The target is a DUF1832 domain-containing protein from Bacillaceae; the sequence used here may be a single domain of it.

Target sequence: MAIGKAKLSKQGFEILNKIMAEFDLPVANQRPDTLRIAFAKGLVSEKKVDEPIALSEKSDFEFPLSVITKDDYLLYKHLIINKVGRTLEEKDIEKFILFFVEDGLQIMKSEVDQLSGMDNYLLFLVNAHSSK

The site is mostly helical, with a few adjoining loops, and mixes hydrophobic side chains with polar and charged ones. The binder is a 91-residue helical minibinder that meets it mainly through its first two helices.

Starting binder: SRRRRRRRIRFGRRELLRLVAKAVLLDAVRVAAERIERSGGKVPKEIVEVVIKALERYKDELPEFKEEIEEYQKELRRLLEEMEREERRRR

Folding the sequences together gives this model.
Amino acid sequence: MAIGKAKLSKQGFEILNKIMAEFDLPVANQRPDTLRIAFAKGLVSEKKVDEPIALSEKSDFEFPLSVITKDDYLLYKHLIINKVGRTLEEKDIEKFILFFVEDGLQIMKSEVDQLSGMDNYLLFLVNAHSSK
Amino acid sequence: SRRRRRRRIRFGRRELLRLVAKAVLLDAVRVAAERIERSGGKVPKEIVEVVIKALERYKDELPEFKEEIEEYQKELRRLLEEMEREERRRR
Repeated sequence: MAIGKAKLSKQGFEILNKIMAEFDLPVANQRPDTLRIAFAKGLVSEKKVDEPIALSEKSDFEFPLSVITKDDYLLYKHLIINKVGRTLEEKDIEKFILFFVEDGLQIMKSEVDQLSGMDNYLLFLVNAHSSK
Repeated sequence: SRRRRRRRIRFGRRELLRLVAKAVLLDAVRVAAERIERSGGKVPKEIVEVVIKALERYKDELPEFKEEIEEYQKELRRLLEEMEREERRRR
């Protein structure tokens, strides 16, 4: 079954652009990996998640959810189920993909807001998410 | 005054971004594994196998994390052996 598309919220799109500016890379090549980072940040978070509550104001930025999962849909599906802690239908999985992207963008915004002007956010992310 | 510049690491900045994306994903895998162990919850054997295969592909792309990936695989293989032992007991 093909995964559908989602529109990022206005707030999420603003944050996405802010994060990409911190990476200091050409924008055209950043969006897929930045969205994948955001999704994974949502999964790593200790925040309890019961429902994939959607933000009401949508931007014009639409992306295929397969941008997140690529060839590893089964991996991402089961990470979501593990995080949420209950069985989920395929339509719910798609809603959670967008939800964790949006939640991850909020987390990343908080991290960027706390950086000093001399810090490198990419290095921060590597250090924060390596086991040693 | 001229300063000797250090040789750049072999990854470009685009490759570094991709590396970071996978590092965060590996951390999410670690969190999921810890949660399964703590909760005693059931995990389908197919999930564990899928994760091990994905980690094997990532070893070539993430040499900086090779030892970490191998530790995760070792833990996941141990879990898989326990699940297979339980299956034999029940059959």

However believable they look, all structures and binding effects here are computed, not measured. Each step edits the incumbent, the best design so far, and is compared with it.

## Step 1: Positions 13, 24 and 31

The binder receives Arg13→Trp, Val24→Gln and Val31→Arg. Arg13 lies against target Leu25, Val24 against target Ala40, Lys41 and His129, and Val31 only grazes target Val44. The combination is expected to hurt and is dropped. No reliable bound structure emerges, so the contacts cannot show which edit is responsible.

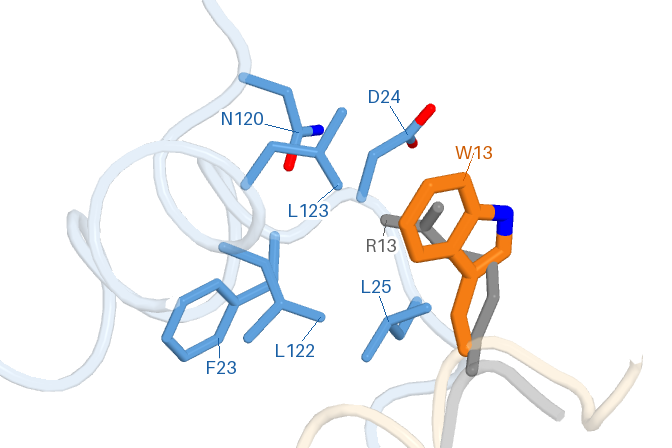
Arg13→Trp near target Phe23, Asp24 and Leu25, with the old side chain gray, the new one orange and target residues blue. Dashes in these pictures mark polar contacts in a single prediction; the text counts only contacts that most of the models share.

## Step 2: Position 27

Asp27→Pro replaces a first-helix residue that touches target Val44 and hydrogen-bonds to target His129. The modelled interaction gets weaker, and the incumbent stays. The binder's placement becomes uncertain. Proline cannot make that side-chain hydrogen bond and tends to distort helices, either of which could explain the loss.

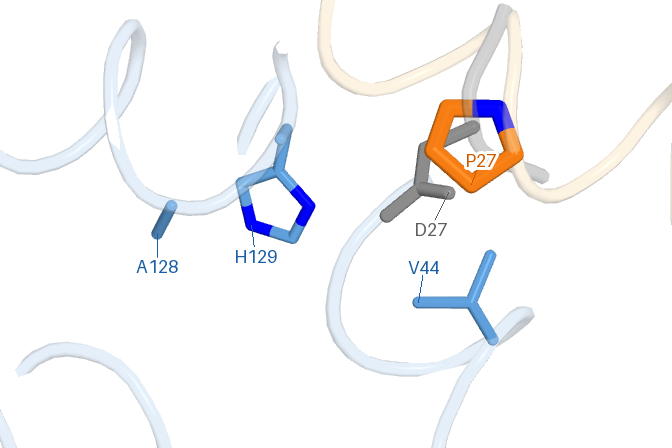
Asp27→Pro beside target Val44 and His129.

## Step 3: Positions 17 and 57

The edits are Leu17→Val and Arg57→Lys. Binder Leu17 contacts target Phe23, Leu25, Gln30, Asp33 and Leu122, while Arg57 forms a salt bridge with target Asp72. The pair is computed to be about neutral and is not kept. Val17 retains the hydrophobic partners and Lys57 the salt bridge, so the essential chemistry seems to survive.

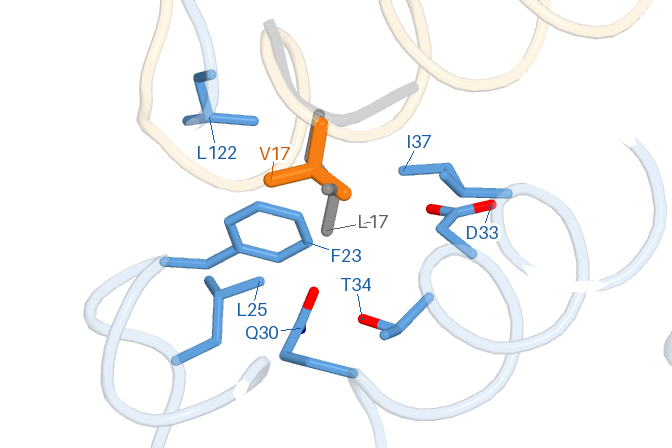
Leu17→Val among target Phe23, Leu25, Gln30, Asp33 and Leu122.

## Step 4: Positions 17 and 19

Leu17→Val returns with Leu19→Phe, a first-helix position with no consistent target contact. The modelled interaction gets stronger, and both edits enter the incumbent. Val17 again sits against target Phe23, Leu25 and Leu122, and Phe19 reaches target Val126. The ring may add hydrophobic contact, though it is never tested alone.

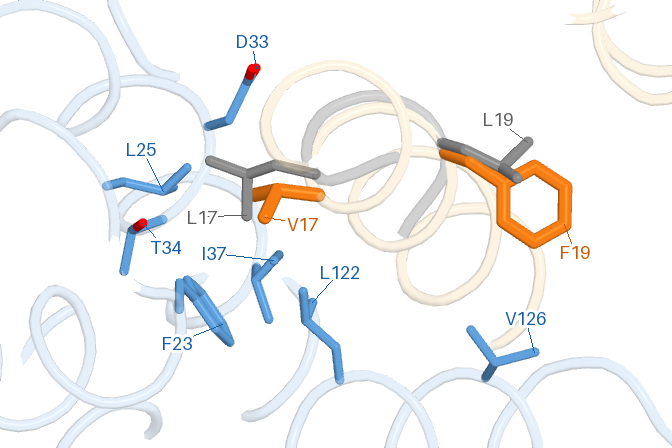
Leu17→Val and Leu19→Phe with target Phe23, Leu25, Leu122 and Val126.

## Step 5: Positions 17 and 25

Val17→Ala shortens the residue facing target Phe23, Leu25 and Leu122, while binder Leu25→Ile reshapes the one against target Ala40 and Tyr76. This is computed to be strongly unfavorable, and neither edit stays. The complex cannot be modelled with confidence. Alanine may be too short for its hydrophobic patch, but either edit could contribute.

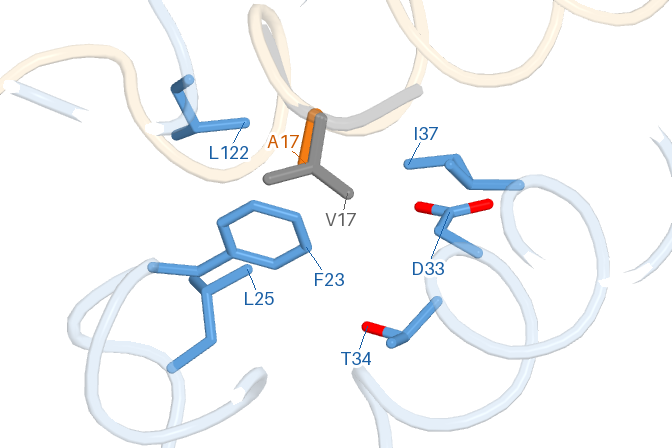
Val17→Ala facing target Phe23, Leu25 and Leu122.

## Step 6: Position 20

Val20→Gln alters a first-helix residue nestled against target Ile37 and Leu125. It is expected to hurt badly and is discarded. No dependable binding arrangement remains. The likely cause is a longer, polar side chain among hydrophobic neighbors that offer its amide no hydrogen bonds.

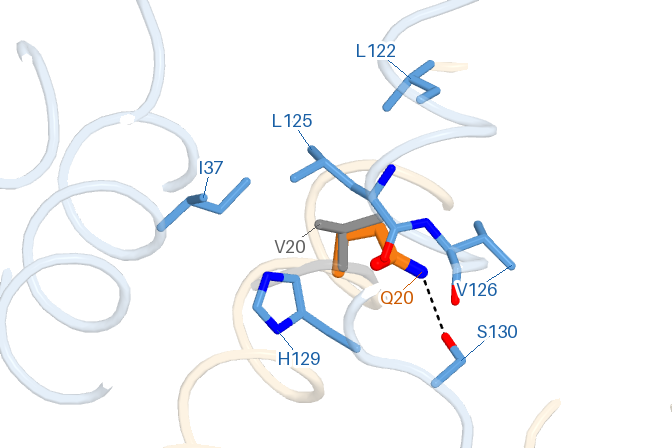
Val20→Gln near target Ile37, Leu125 and Val126.

## Step 7: Positions 14 and 28

Arg14→Gln and Ala28→Ile change binder residues that touch target Gln30 and Leu43, respectively. The modelled interaction gets much weaker, so the incumbent stands. With the docking uncertain, crowding by the branched isoleucine is a possibility, but its effect cannot be separated from the loss of arginine.

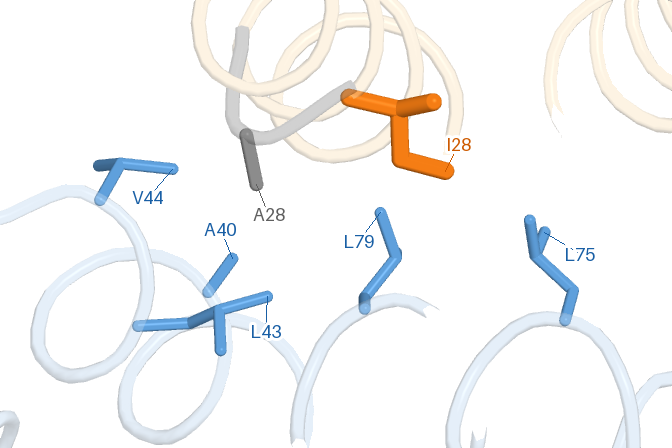
Ala28→Ile near target Ala40, Leu43 and Leu79.

## Step 8: Positions 32 and 65

This step combines Ala32→Glu and Phe65→Tyr. Binder Ala32 brushes target Leu79 and Asn82, and Phe65, in a loop, rests on target Ser130. The pair is computed to be unfavorable and is set aside. Yet Glu32 hydrogen-bonds to target His78 and Asn82, and Tyr65 to the backbone of target His129 and Ser131. These gains do not explain the result; stripping water from the polar groups may cost more than the bonds return.

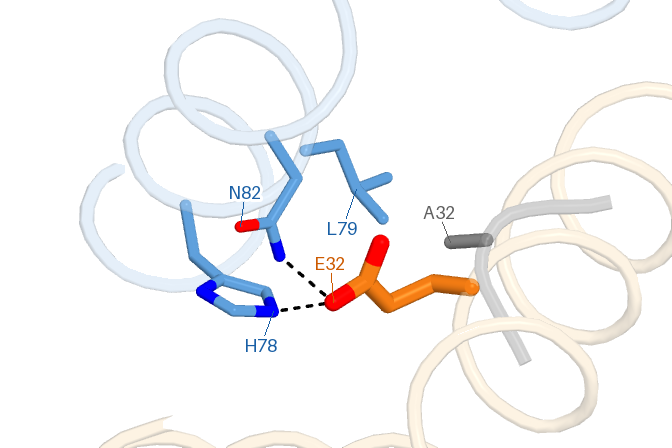
Ala32→Glu with target His78, Leu79 and Asn82.

## Step 9: Position 28

Ala28→Leu enlarges the binder residue against target Leu43. A large drop in binding is predicted, and the edit is dropped. As in step 7, the binder finds no convincing placement. Both larger side chains fit the same inference: the helix passes too close to the target here to admit extra bulk, even when it is hydrophobic.

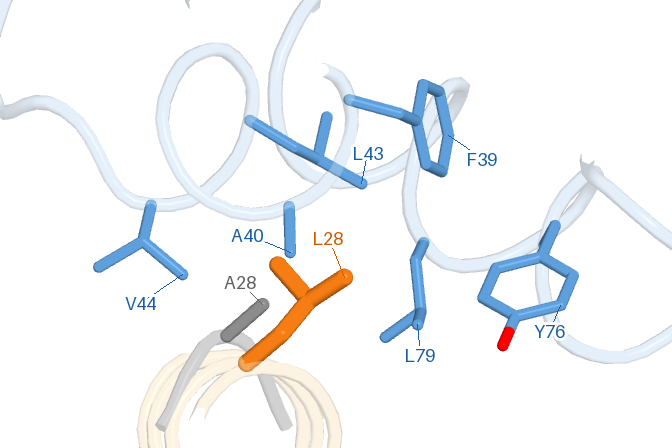
Ala28→Leu among target Phe39, Ala40, Leu43 and Leu79.

## Step 10: Position 25

Binder Leu25→Ile is now tried alone, at the position touching target Ala40 and Tyr76. It is expected to hurt, and leucine stays. Ile25 keeps Tyr76 but loses Ala40, suggesting that branching near the backbone fits less well. The loss is milder than in step 5, which implies that Val17→Ala added to the damage there.

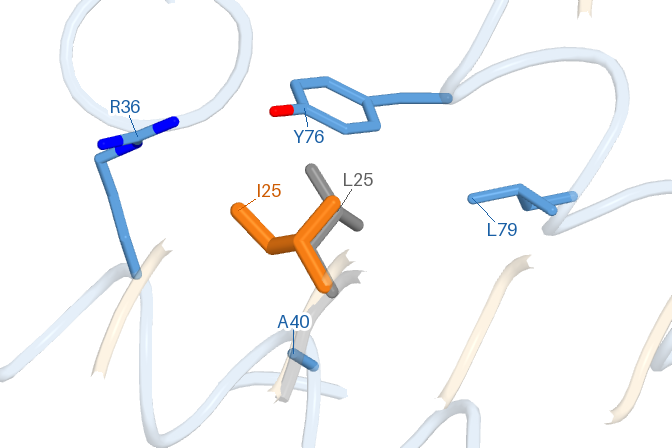
Binder Leu25→Ile beside target Ala40 and Tyr76.

## Step 11: Positions 14, 35 and 43

The edits are Arg14→Ser, Arg35→Thr and Val43→Asn. Binder Arg14 touches target Gln30, Arg35 hydrogen-bonds to target Asn82 while lying near the like-charged Lys83, and loop residue Val43 skims Asn82. The set is computed to be highly unfavorable and is discarded. The bound structure is unreliable. Shortening both arginines could sacrifice useful reach, but no edit is isolated.

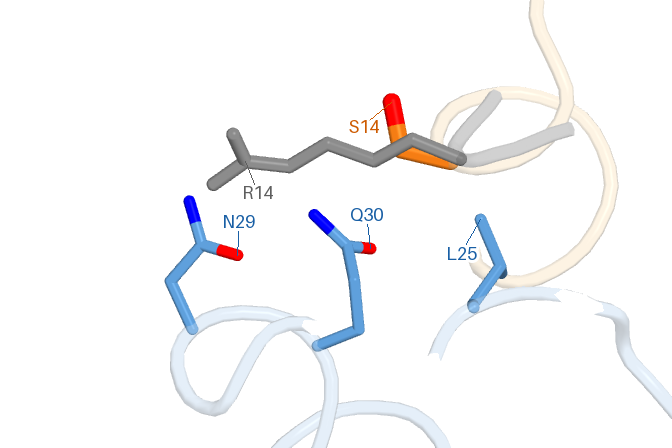
Arg14→Ser near target Asn29 and Gln30.

## Step 12: Position 47

Ile47→Gln changes a second-helix residue lying against target His78 and Asn82. The modelled interaction gets much stronger, and this design becomes the incumbent. Gln47 keeps both contacts and adds a hydrogen bond to Asn82. Binder Ala32 also gains a backbone hydrogen bond to Asn82, and Glu46 meets His78. An amide probably suits this polar patch better than a hydrocarbon does.

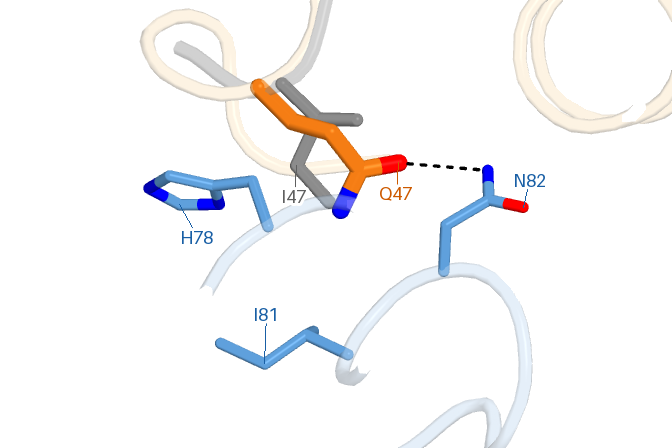
Ile47→Gln with target His78, Ile81 and Asn82.

## Step 13: Positions 30, 32 and 50

Arg30→Phe, Ala32→Asn and Val50→Pro come together. Binder Arg30 has no lasting target contact, Ala32 bonds through its backbone to target Asn82, and Val50 sits on target Leu74, Leu75 and His78. They are expected to hurt substantially, and none is kept. Phe30 stays clear of the target, Asn32 hydrogen-bonds to His78 instead of Asn82, and Pro50 retains only Leu74. Lost packing and a disturbed second helix are plausible causes.

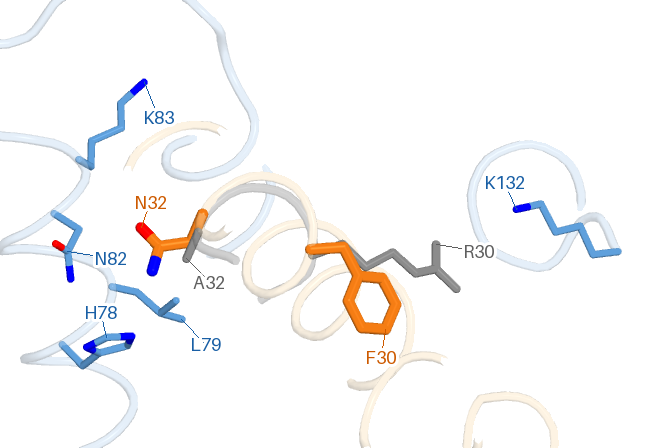
Ala32→Asn and Arg30→Phe, shown with target His78, Leu79 and Asn82.

## Step 14: Positions 50 and 57

Val50→Asp and Arg57→Glu replace the binder's contact with target Leu74, Leu75 and His78 and its salt bridge to target Asp72. The modelled interaction gets far weaker, leaving the incumbent in place. Asp50 loses both leucines, Glu57 puts negative charge beside Asp72, and binder Gln47 loses its hydrogen bond. Both acids look mismatched, though their shares of the loss are unknown.

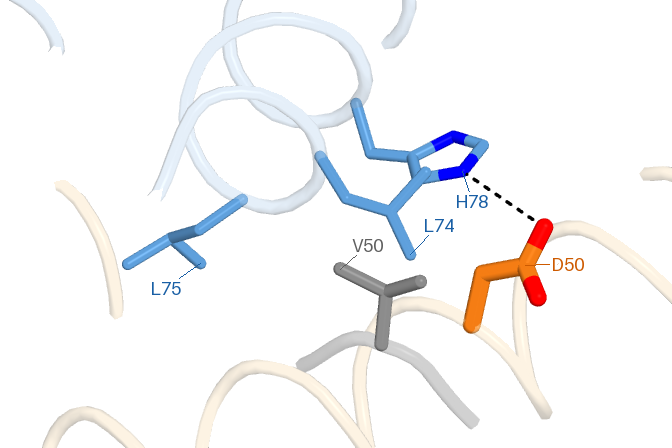
Val50→Asp beside target Leu74, Leu75 and His78.

## Step 15: Positions 21 and 24

Ala21→Pro and Val24→Leu alter binder residues resting on target Ile37 and on target Ala40, Lys41 and His129, respectively. The pair is computed to be very unfavorable and is dropped. Pro21 adds contact with target Asp33, and Leu24 trades Lys41 for Ile37, while binder Arg18 loses its salt bridge to Asp33. A proline kink or the larger leucine may displace the helix.

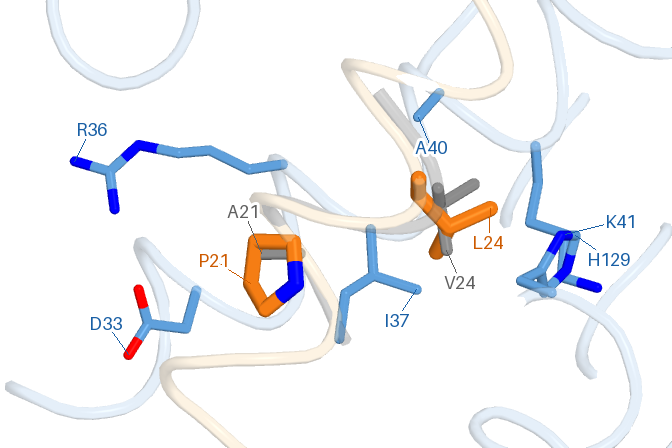
Ala21→Pro and Val24→Leu near target Asp33, Ile37, Ala40 and His129.

## Step 16: Positions 23, 24 and 52

The edits are Ala23→Glu, Val24→Ala and Ile52→Leu. Binder Ala23 touches target His129, Val24 contacts target Ala40, Lys41 and His129, and Ile52 makes no regular target contact. The trio is expected to help, and all three join the incumbent. Glu23 keeps His129, Ala24 makes only glancing contact, and Leu52 stays off the interface. Binder Ala21, Leu25 and Val31 gain contacts with target Asp33, Arg36 and Val44, respectively. Less bulk at 24 may let the helix settle closer, but the credit belongs to the set.

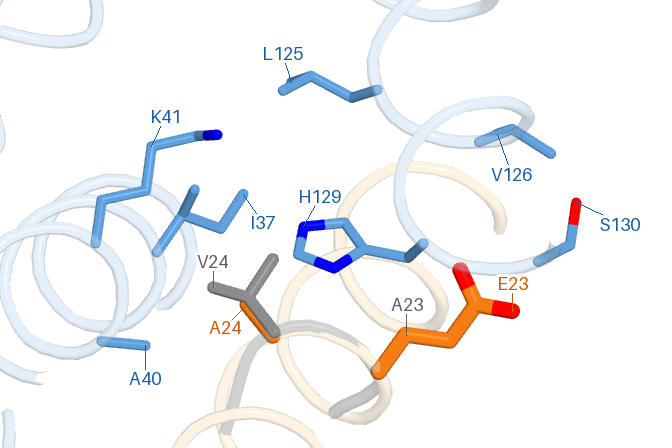
Val24→Ala and Ala23→Glu near target Ile37, Ala40 and His129.

## Step 17: Positions 18, 23 and 36

Next come Arg18→Glu, Glu23→Met and Ile36→Arg. Binder Arg18 forms a salt bridge with target Asp33, Glu23 touches target His129, and Ile36 grazes target Asn82. The modelled interaction weakens sharply, and the edits are discarded. Met23 and Arg36 keep similar contacts, but Glu18 loses the bridge, and binder Leu25 slips from target Arg36 and Ala40. The charge reversal beside Asp33 is a likely, unisolated cause.

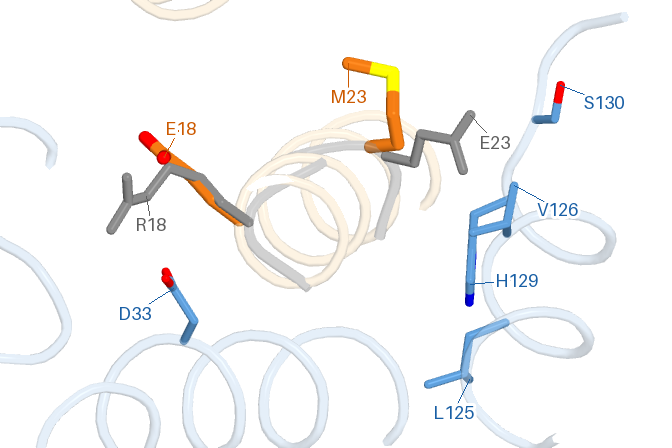
Arg18→Glu and Glu23→Met with target Asp33 and His129.

## Step 18: Position 13

Arg13→Leu replaces a binder residue that hydrogen-bonds to the backbone of target Phe23 and touches target Asp24. Predicted binding is essentially unchanged, and the incumbent stays. Leu13 keeps the Asp24 contact without the hydrogen bond, suggesting that this bond contributes little on balance.

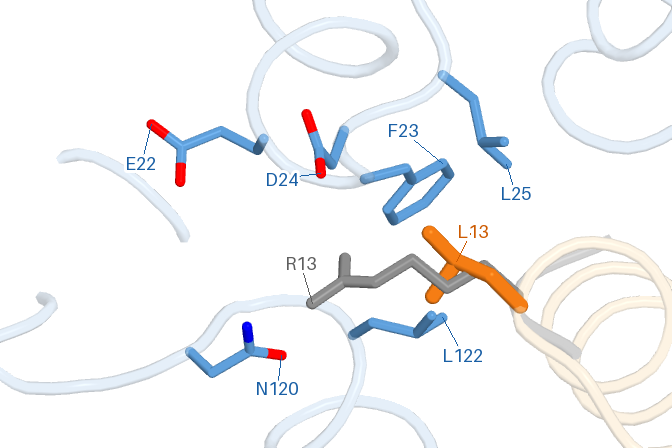
Arg13→Leu beside target Phe23 and Asp24.

## The best design and the target's preferences

The best design is the one from step 16, carrying Leu17→Val, Leu19→Phe, Ala23→Glu, Val24→Ala, Ile47→Gln and Ile52→Leu. It is predicted to bind far better than the start, with a confidently modelled interface, although Phe19 is no longer among its steady contacts.

Final binder: SRRRRRRRIRFGRRELVRFVAKEALLDAVRVAAERIERSGGKVPKEQVEVVLKALERYKDELPEFKEEIEEYQKELRRLLEEMEREERRRR

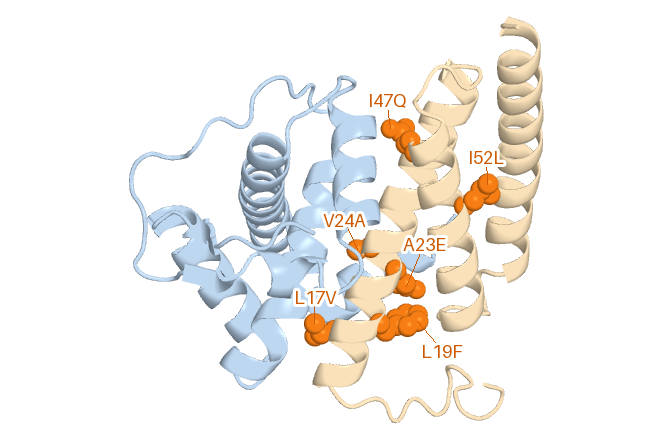
The final complex, with the target pale blue, the binder pale orange and side chains that differ from the start as orange spheres.

Along the binder's first helix, the predictions favor well-fitted hydrophobic side chains: valine or leucine at 17 against target Phe23, Leu25 and Leu122, valine at 20 against target Ile37 and Leu125, and leucine at 25 against target Ala40 and Tyr76. They favor alanine at 28 and, on evidence from combined edits, small residues at 21, 24 and 32. Position 13 accepts arginine or leucine.

On the second helix, the clearest predicted gain is glutamine at 47, hydrogen-bonding to target Asn82. Combined edits also point to valine at 50 over target Leu74 and Leu75, and to positive charges at 18 and 57 opposite target Asp33 and Asp72.

The predictions argue against proline in the contacting helices, bulk at 28, polar groups on the hydrophobic patches and acids facing the target's aspartates. Extra hydrogen bonds alone do not ensure stronger modelled binding; the favored designs place them where the target is polar and preserve the close packing around them.